# Side-chain changes at an antibody interface with UPF0235 protein glr3835

An arginine on a surface loop, directly followed by another, distinguished this site on UPF0235 protein glr3835 from Gloeobacter violaceus. The site also included a largely nonpolar helical face and the N-terminal tail. The binder was an antibody Fv.

Target sequence: MRSPLPPMPDPEAFPPGAVSVDAGGITLTVWAQPRASCSEVVGWQQNAFKVRLAAPPVEGKANAECVALIAAFFGVPRRQVSLVQGQQGRHKKIRIEAPADLLLVALQKLS

Starting design: VH: QVQLVQSGAEVKKPGASVKVSCKAFGYTFTFYAMHWVRQAPGQGLEWVGWINPLIDYANYAQKFQGRVTMTRDTSISTAYMELSRLRSDDTAVYYCARGSYQGDAFDIWGQGTMVTVSS VL: DIQMTQSPSSVSASVGDRVTIACRASESISTDLNWYQQRPGKAPQLLIYAADNLHSGVPSRFSGSGSGTDFTLTINSLQPEDFATYYCQQNDVFPITFGGGTKLEIK

A model of the two together, with the target as the first chain:
């Protein structure tokens, strides 16, 4: 029998400003480091969810890869993940439209 | 090197269940979604579902809801797909495939497991 | 569910030819379209992800294009090793769905 998911994490369990819960899911502050040797999840760093991206920071490639990485990490369809702020910078706000309890549990198990 | 190795072929009777395993090598198993895709002889590809191995959470195509269970054992980096109440049209090769961080495409596939359902 | 319609279902062509395979989604999937090659008796292999990005190690004679509902895979200068079946796949929404495949036969 599969164990039930743990209780929804306290929002204060995450770095300040890193996660906000809304009606349809969460918004996650992502720190994207381009030009890495491979795309990977790093974890929490400097109040953000840090990821490394193999893509260069040109012509929207890094943004598209960042969104795809986040969708893959949470296991949600691509349409449910969008970049909502930070298109030109390395600190991005990514919206994930899925049940918040699943998303927050995944973030809590990181590290 | 990154690879997925699946369990061997199965022959089953209608009404039985089958459990296919998929062992991951060369990468951090819990950081990537594991998908299952089947292919009936001479036919195309059909998505069965997937599991997030980090949180042990699965999602299935509606067609398989109620008959399929996807699980994993993180201690041996292995994913499982169990399909119950088998019928002849479940005869197919079953693949596991890793979800890539690039495009969420399936960048690594297992070799496939033939499941034959016959009386 | 998003239906993926692939055409043609088969094509026969000569080495050196340019081949184009079409894939149409029943509703917009943005650029969330991947292409796979499956050689006989083998598992599929990723060719192109997110409509137009070549997967690592894929020869440059392969290219993808399109957005919304209409997508194409193009093989420039067909080689003998390109004999295979090609599938498109959308991953914009669940369930993930594939096209019916295009079998490429080399004359």
């Amino acid at each position: 029998m599969r164990s039930p998911l743990p209780p929804m994490p306290d929002p204060e369990a995450f770095p300040p400003g890193a996660v906000s819960v809304d009606a349809g899911g969460i918004t996650l502050t992502v720190w994207a480091q381009p030009r890495a040797s491979c795309s990977e999840v790093v974890g929490w760093q400097q109040n953000a969810f840090k990821v490394r991206l193999a893509a260069p920071p040109v012509e929207g490639k890094a943004n598209a890869e960042c969104v795809a990485l986040i969708a893959a990490f949470f296991g949600v369809p691509r349409r449910q993940v969008s970049l909502v702020q930070g298109q030109q910078g390395r600190h991005k706000k990514i919206r994930i439209e899925a049940p918040a309890d699943l998303l927050l549990v995944a973030l809590q198990k990181l590290s | 090197q990154v690879q997925l190795v699946q369990s061997g072929a199965e022959v089953k009777k209608p009404g039985a269940s089958v459990k296919v395993s998929c062992k991951a090598f060369g990468y951090t198993f819990t950081f990537y979604a594991m998908h299952w895709v089947r292919q009936a002889p001479g036919q195309g590809l059909e998505w069965v579902g997937w599991i997030n191995p980090l949180i042990d959470y699965a999602n299935y195509a509606q067609k398989f809801q109620g008959r399929v269970t996807m699980t994993r054992d993180t201690s041996i980096s292995t994913a499982y797909m169990e399909l119950s109440r088998l019928r002849s049209d479940d005869t197919a090769v079953y693949y596991c495939a890793r979800g890539s961080y690039q495009g969420d495409a399936f960048d690594i596939w297992g070799q496939g497991t033939m499941v034959t359902v016959s009386s | 569910d998003i239906q993926m319609t692939q055409s043609p279902s088969s094509v026969s062509a000569s080495v050196g030819d340019r081949v184009t395979i079409a894939c149409r989604a029943s509703e917009s999937i943005s650029t969330d379209l991947n292409w796979y090659q499956q050689r006989p008796g083998k598992a599929p292999q990723l060719l192109i992800y997110a409509a137009d990005n070549l997967h690592s190690g894929v020869p440059s004679r392969f290219s993808g294009s399109g957005s919304g509902t209409d997508f194409t895979l193009t093989i420039n200068s067909l080689q003998p090793e390109d004999f295979a079946t090609y599938y498109c796949q959308q991953n914009d929404v669940f369930p993930i769905t594939f096209g019916g495949g295009t079998k490429l036969e080399i004359k």

All structures and binding effects described here were predicted by computation, and none was measured experimentally. Binder residues are marked HC (heavy chain) or LC (light chain) and numbered sequentially along each chain.

Initially, LC D32 paired with target R78, while LC E27 and LC D92 paired with target R79. HC Y101 lay against target S39, E40, V41, L69, A72 and F73. CDR-H2 covered the target helix bearing L102 and K109 and reached R2 in the tail.

## The tail and the rim of the helical face

In step 1, HC D56G ranked far worse than the starting design. This CDR-H2 aspartate had held target R2 through a salt bridge and a backbone hydrogen bond. With glycine, no reliable binding mode emerged, perhaps because the charge was lost and the loop became more flexible.

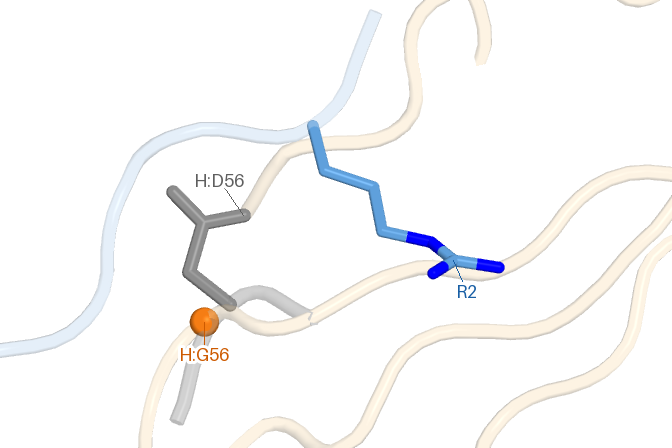
HC D56G beside target R2, with the old side chain in gray, the new in orange and target residues in blue. Throughout, dashed lines are the polar contacts of just the one model drawn; the description keeps to bonds found in a majority of the models.

Step 2 combined HC M34I + HC Y57R + LC D92S, and predicted binding was far weaker. HC Y57 had rested on target L102, LC D92 had engaged target R78 and R79, and HC M34 had made no persistent contact. The new complex was too uncertain to implicate any one change.

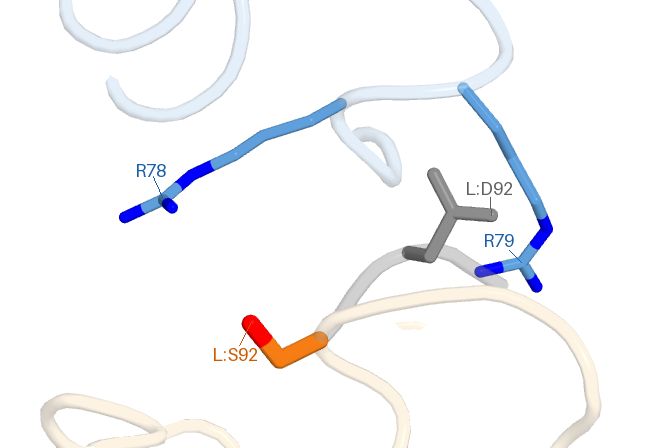
LC D92S with target R78 and R79.

HC Q102R, in step 3, made the modelled interaction far weaker. The CDR-H3 glutamine had only grazed target S39, A54 and E65. These slight contacts did not explain the result, and the variant could not be placed with confidence.

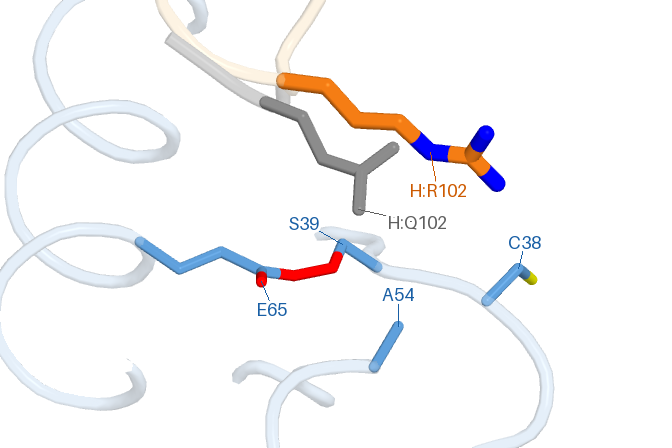
HC Q102R among target C38, S39, A54 and E65.

## The arginine loop and the adjoining helix

Step 4, HC Y57N + HC Q102R + HC D104A + LC D92S, ranked far worse, leaving the starting design as the current lead. The replaced residues had met target L102, the E65 region, A72 and the arginine loop, respectively. No dependable arrangement was predicted. HC Q102R had done as much alone, so little could be inferred about its companions.

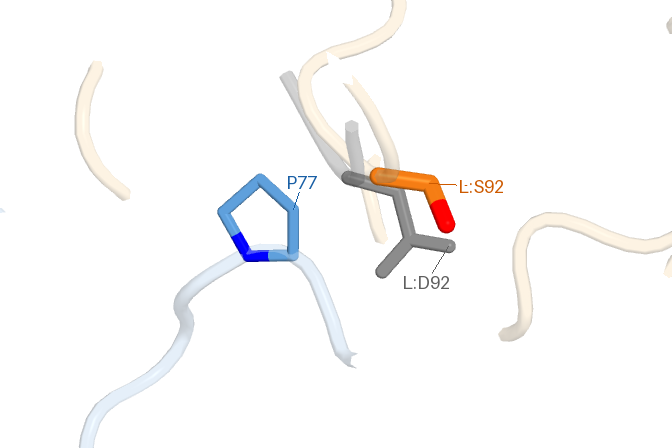
LC D92S near target P77, with the old binder superimposed on the new pose.

With HC Y57R + HC D104A + LC D92S + LC F94Y in step 5, predicted binding was stronger, and this design became the current lead. HC R57 left target L102 to lie against R2 and L5 and hydrogen-bond to the S3 backbone, despite the like charge of R2. HC M70 lost its backbone bond to target R2. HC A104 contacted target R78, whereas the aspartate had contacted A72.

In CDR-L3, LC S92 kept a backbone hydrogen bond with target R79 but gave up the salt bridge. LC Y94 retained target P77, added V76 and hydrogen-bonded to the G75 backbone, presumably through its new hydroxyl. The added bonds to the target backbone may have outweighed the losses, although no change was isolated.

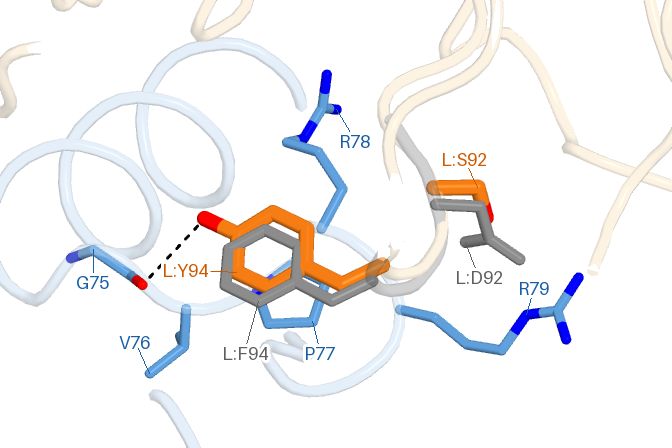
LC D92S + LC F94Y along target G75 to R79.

In step 6, HC G99A ranked far better and was carried forward. The CDR-H3 glycine had no lasting target contact, and alanine only brushed target A72. Elsewhere, HC F31 gained packing against target F73, while target R2 gained a salt bridge with HC D56 and a hydrogen bond with HC Y60. Because alanine restricts the backbone, the benefit may have come from a steadier loop that seated the whole heavy chain better.

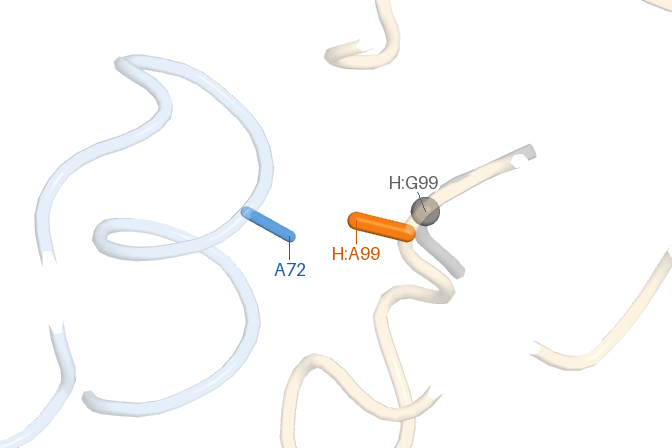
HC G99A next to target A72.

Step 7 introduced HC F31R + HC G103W + HC A104L + LC V93Q, and the modelled interaction became far weaker. HC F31 had covered target V41, F73 and L110, and LC V93 had leaned on target R79. The small HC G103 and HC A104 had sat near target R78. Charge on a nonpolar patch or crowding near the arginine were plausible causes, but no trustworthy structure distinguished them.

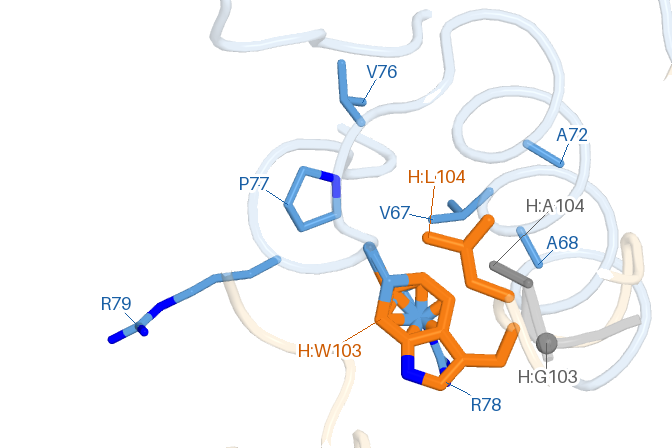
HC G103W + HC A104L with target A68, A72, R78 and their neighbours.

HC Q102R returned in step 8 and left predicted binding about the same, so it was not retained. Glutamine had hydrogen-bonded to target S39 and E65; arginine instead lay against E65 and formed a salt bridge. HC D56 gained contacts with the tail, while HC F31 lost target F73 and HC R57 lost its packing against target R2. The contrast with step 3 suggested that tolerance of this arginine depended on the rest of the binder.

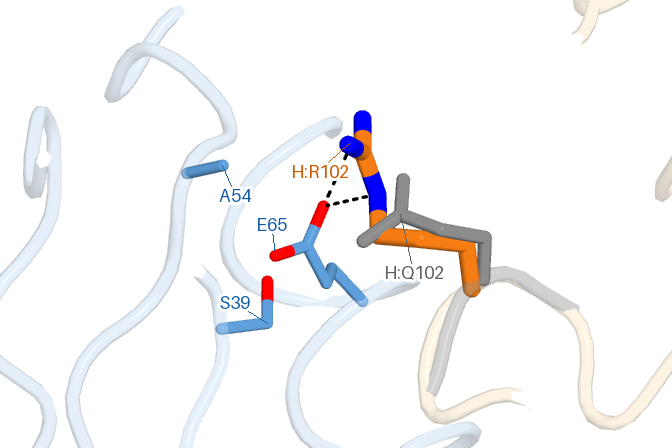
HC Q102R with target S39, A54 and E65.

## CDR-H1 and CDR-H2 on the helical face

Step 9, HC W50L + HC I55F + HC A58Q + LC E27Y, ranked far worse than the current lead. HC W50 had covered target G75, HC I55 had fitted against target L102, V105, A106 and K109, and HC A58 had skimmed target R2. The variant's position was unresolved. Reshaping these surfaces, or removing the salt bridge from LC E27 to target R79, could have contributed.

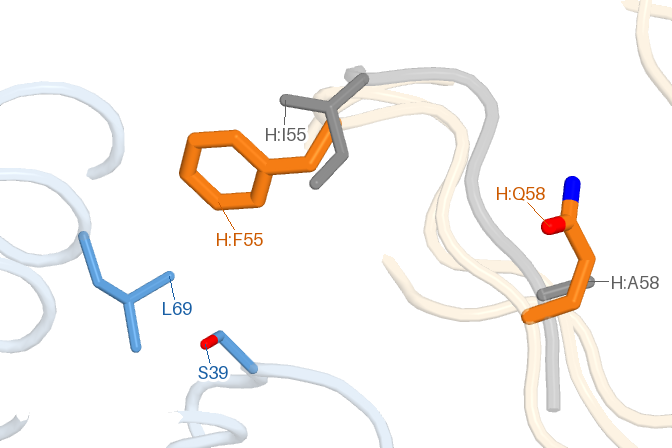
HC I55F + HC A58Q near target S39 and L69, with the old binder overlaid on the new pose.

For HC Y32R + HC A33V + HC M34I in step 10, predicted binding was slightly stronger, and these CDR-H1 changes joined the current lead. HC V33 packed against target G75, which alanine had scarcely reached. HC R32 only grazed target S39, and HC I34 made no regular contact. HC Y101 gained a backbone hydrogen bond with target L69, while HC Q102 lost its bond to target S39 and settled against E65. Better filling by valine was a plausible explanation, though it was not tested alone.

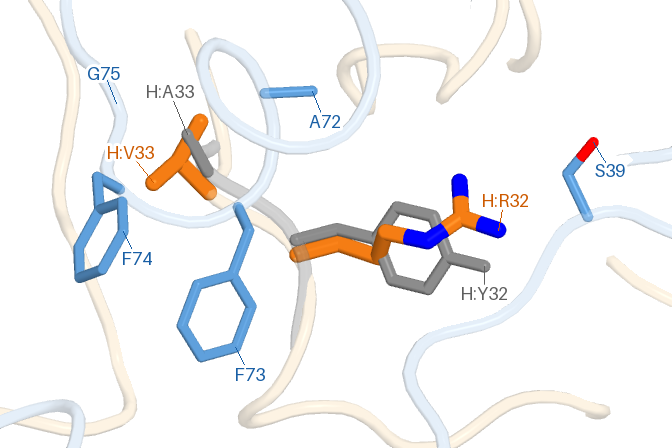
HC Y32R + HC A33V with target S39 and A72 to G75.

## Contacts with the tail and the loop backbone

In step 11, HC R57V + HC A58W + HC S100V + LC Y94K gave a far weaker modelled interaction. The set removed the arginine bonded to the target S3 backbone and the ring covering target G75 and P77. It also enlarged small residues facing target R2, A68 and A72. Without a credible complex, these effects could not be separated.

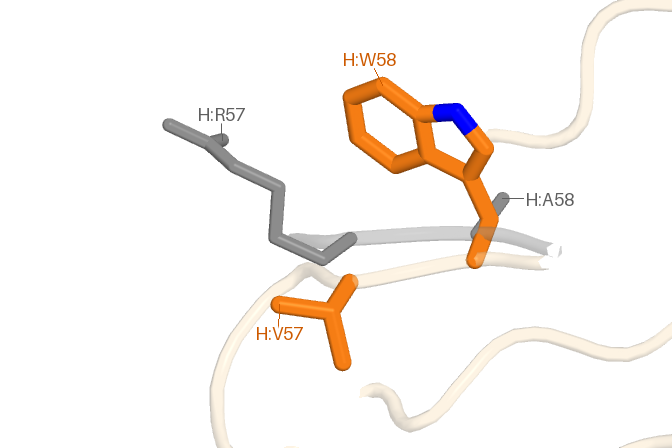
HC R57V + HC A58W, with the old binder laid onto the new pose and no target residue near enough to draw.

Step 12, HC R32H + HC R57N + HC Q102R, ranked worse. HC N57 rested on target L102 in place of the tail, and HC H32 had no consistent contact. HC R102 again paired with target E65, and LC S92 gained a backbone bond with target R78. However, HC F31 lost target F73, HC I55 lost target K109, and HC D56 lost its backbone bond to target R2. A looser hold on the tail and helices may have outweighed the gains.

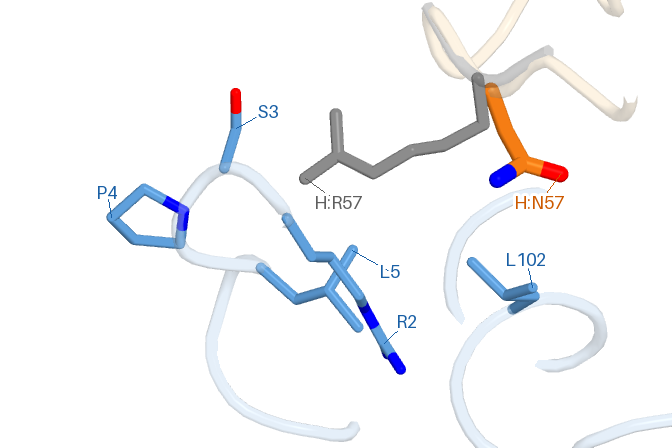
HC R57N with target R2 to L5 and L102.

Predicted binding was far weaker with LC Y94T in step 13. Tyrosine had lain over target G75 and P77 and hydrogen-bonded to the G75 backbone. Threonine also carries a hydroxyl but was probably too short to supply either interaction, and no well-defined complex was obtained.

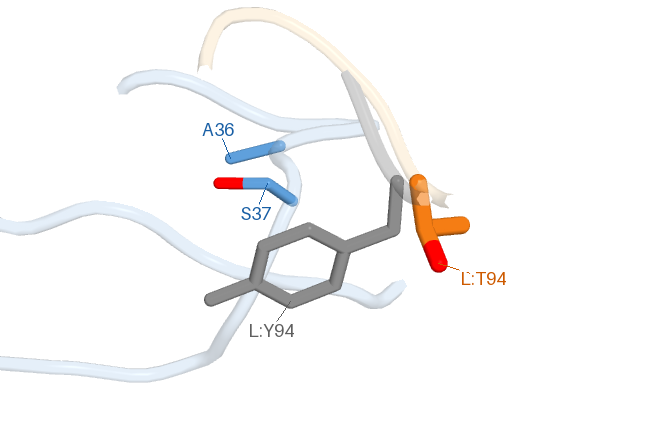
LC Y94T near target A36 and S37, with the old binder superimposed on the new pose.

HC D56W, in step 14, weakened the modelled interaction. Tryptophan merely brushed target S3, giving up the salt bridge and backbone bond to R2. HC I55 lost target L102 and K109, and HC R57 lost its bond to target S3. New contacts, including a backbone bond from HC A58 to target R2, apparently did not compensate. Together with step 1, this pointed to a preference for aspartate opposite target R2.

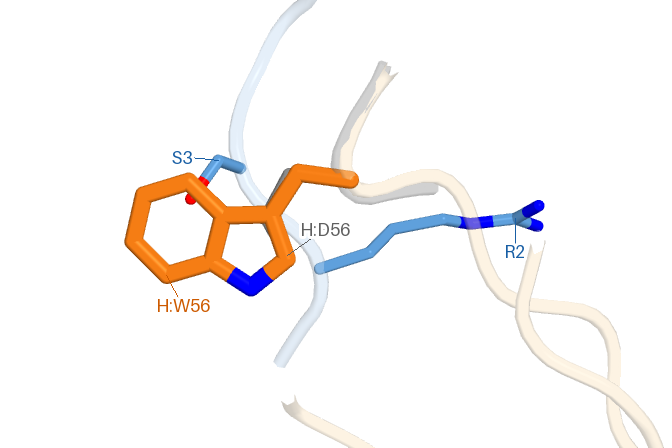
HC D56W beside target R2 and S3.

Step 15 tested HC R57D + HC A58W + HC A104V, which ranked far worse. HC D57 formed a salt bridge with target R2 and touched L102, while HC W58 spread over target M1, R2 and S3 and added hydrogen bonds. HC V104 contacted target A68 and A72 instead of R78. Meanwhile, HC F31 lost target F73, HC I55 lost target L102, and the HC D56 backbone bond shifted from target R2 to S3. Extra contact with a probably mobile tail may have been a poor exchange for helix packing, although this did not clearly explain so large a decline.

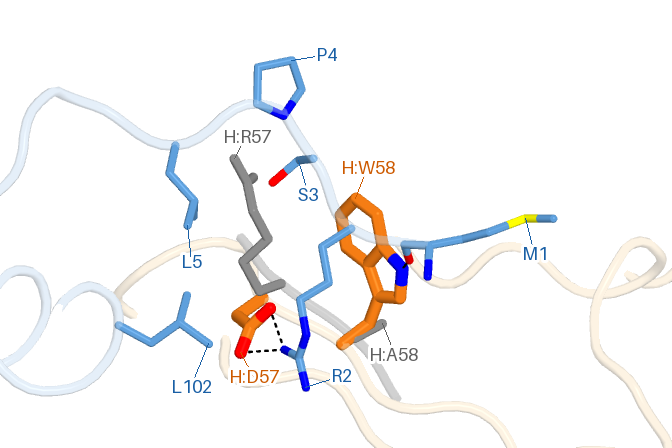
HC R57D + HC A58W with target M1 to L5 and L102.

## The interface as a whole

The best design was that of step 10, which ranked far better than the start and had a confidently predicted interface. It carried HC Y32R + HC A33V + HC M34I + HC Y57R + HC G99A + HC D104A + LC D92S + LC F94Y.

Final design: VH: QVQLVQSGAEVKKPGASVKVSCKAFGYTFTFRVIHWVRQAPGQGLEWVGWINPLIDRANYAQKFQGRVTMTRDTSISTAYMELSRLRSDDTAVYYCARASYQGAAFDIWGQGTMVTVSS VL: DIQMTQSPSSVSASVGDRVTIACRASESISTDLNWYQQRPGKAPQLLIYAADNLHSGVPSRFSGSGSGTDFTLTINSLQPEDFATYYCQQNSVYPITFGGGTKLEIK

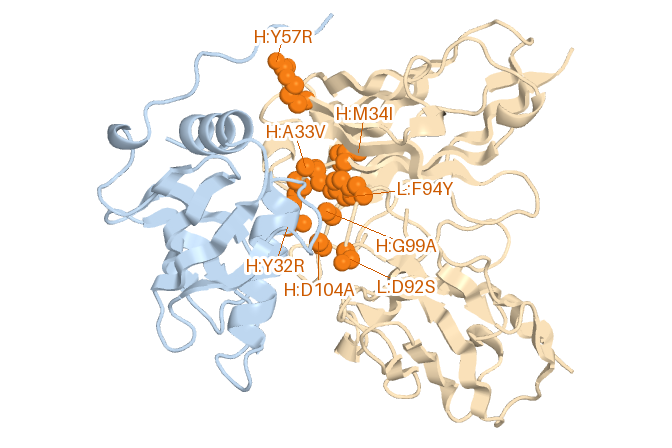
The final complex, with the target in pale blue, the binder in pale orange and side chains differing from the start as orange spheres.

The predictions favored a binder that covered the target helices with aromatic and aliphatic side chains: HC F31, V33, W50, L54, I55 and Y101. Acidic residues met the target arginines, with HC D56 at R2, LC D32 at R78 and LC E27 at R79. The exposed target backbone was engaged by a long polar side chain, HC R57, and a hydroxyl-bearing ring, LC Y94.

Single changes gave the clearest preferences: alanine over glycine at HC 99, aspartate over glycine or tryptophan at HC 56, and tyrosine over threonine at LC 94. Arginine at HC 102 offered no predicted benefit. Combined changes argued, less directly, against charge at HC 31 and against added bulk at HC 58, 103 and 104. New salt bridges were not favored when they came with lost packing on the target's helical face.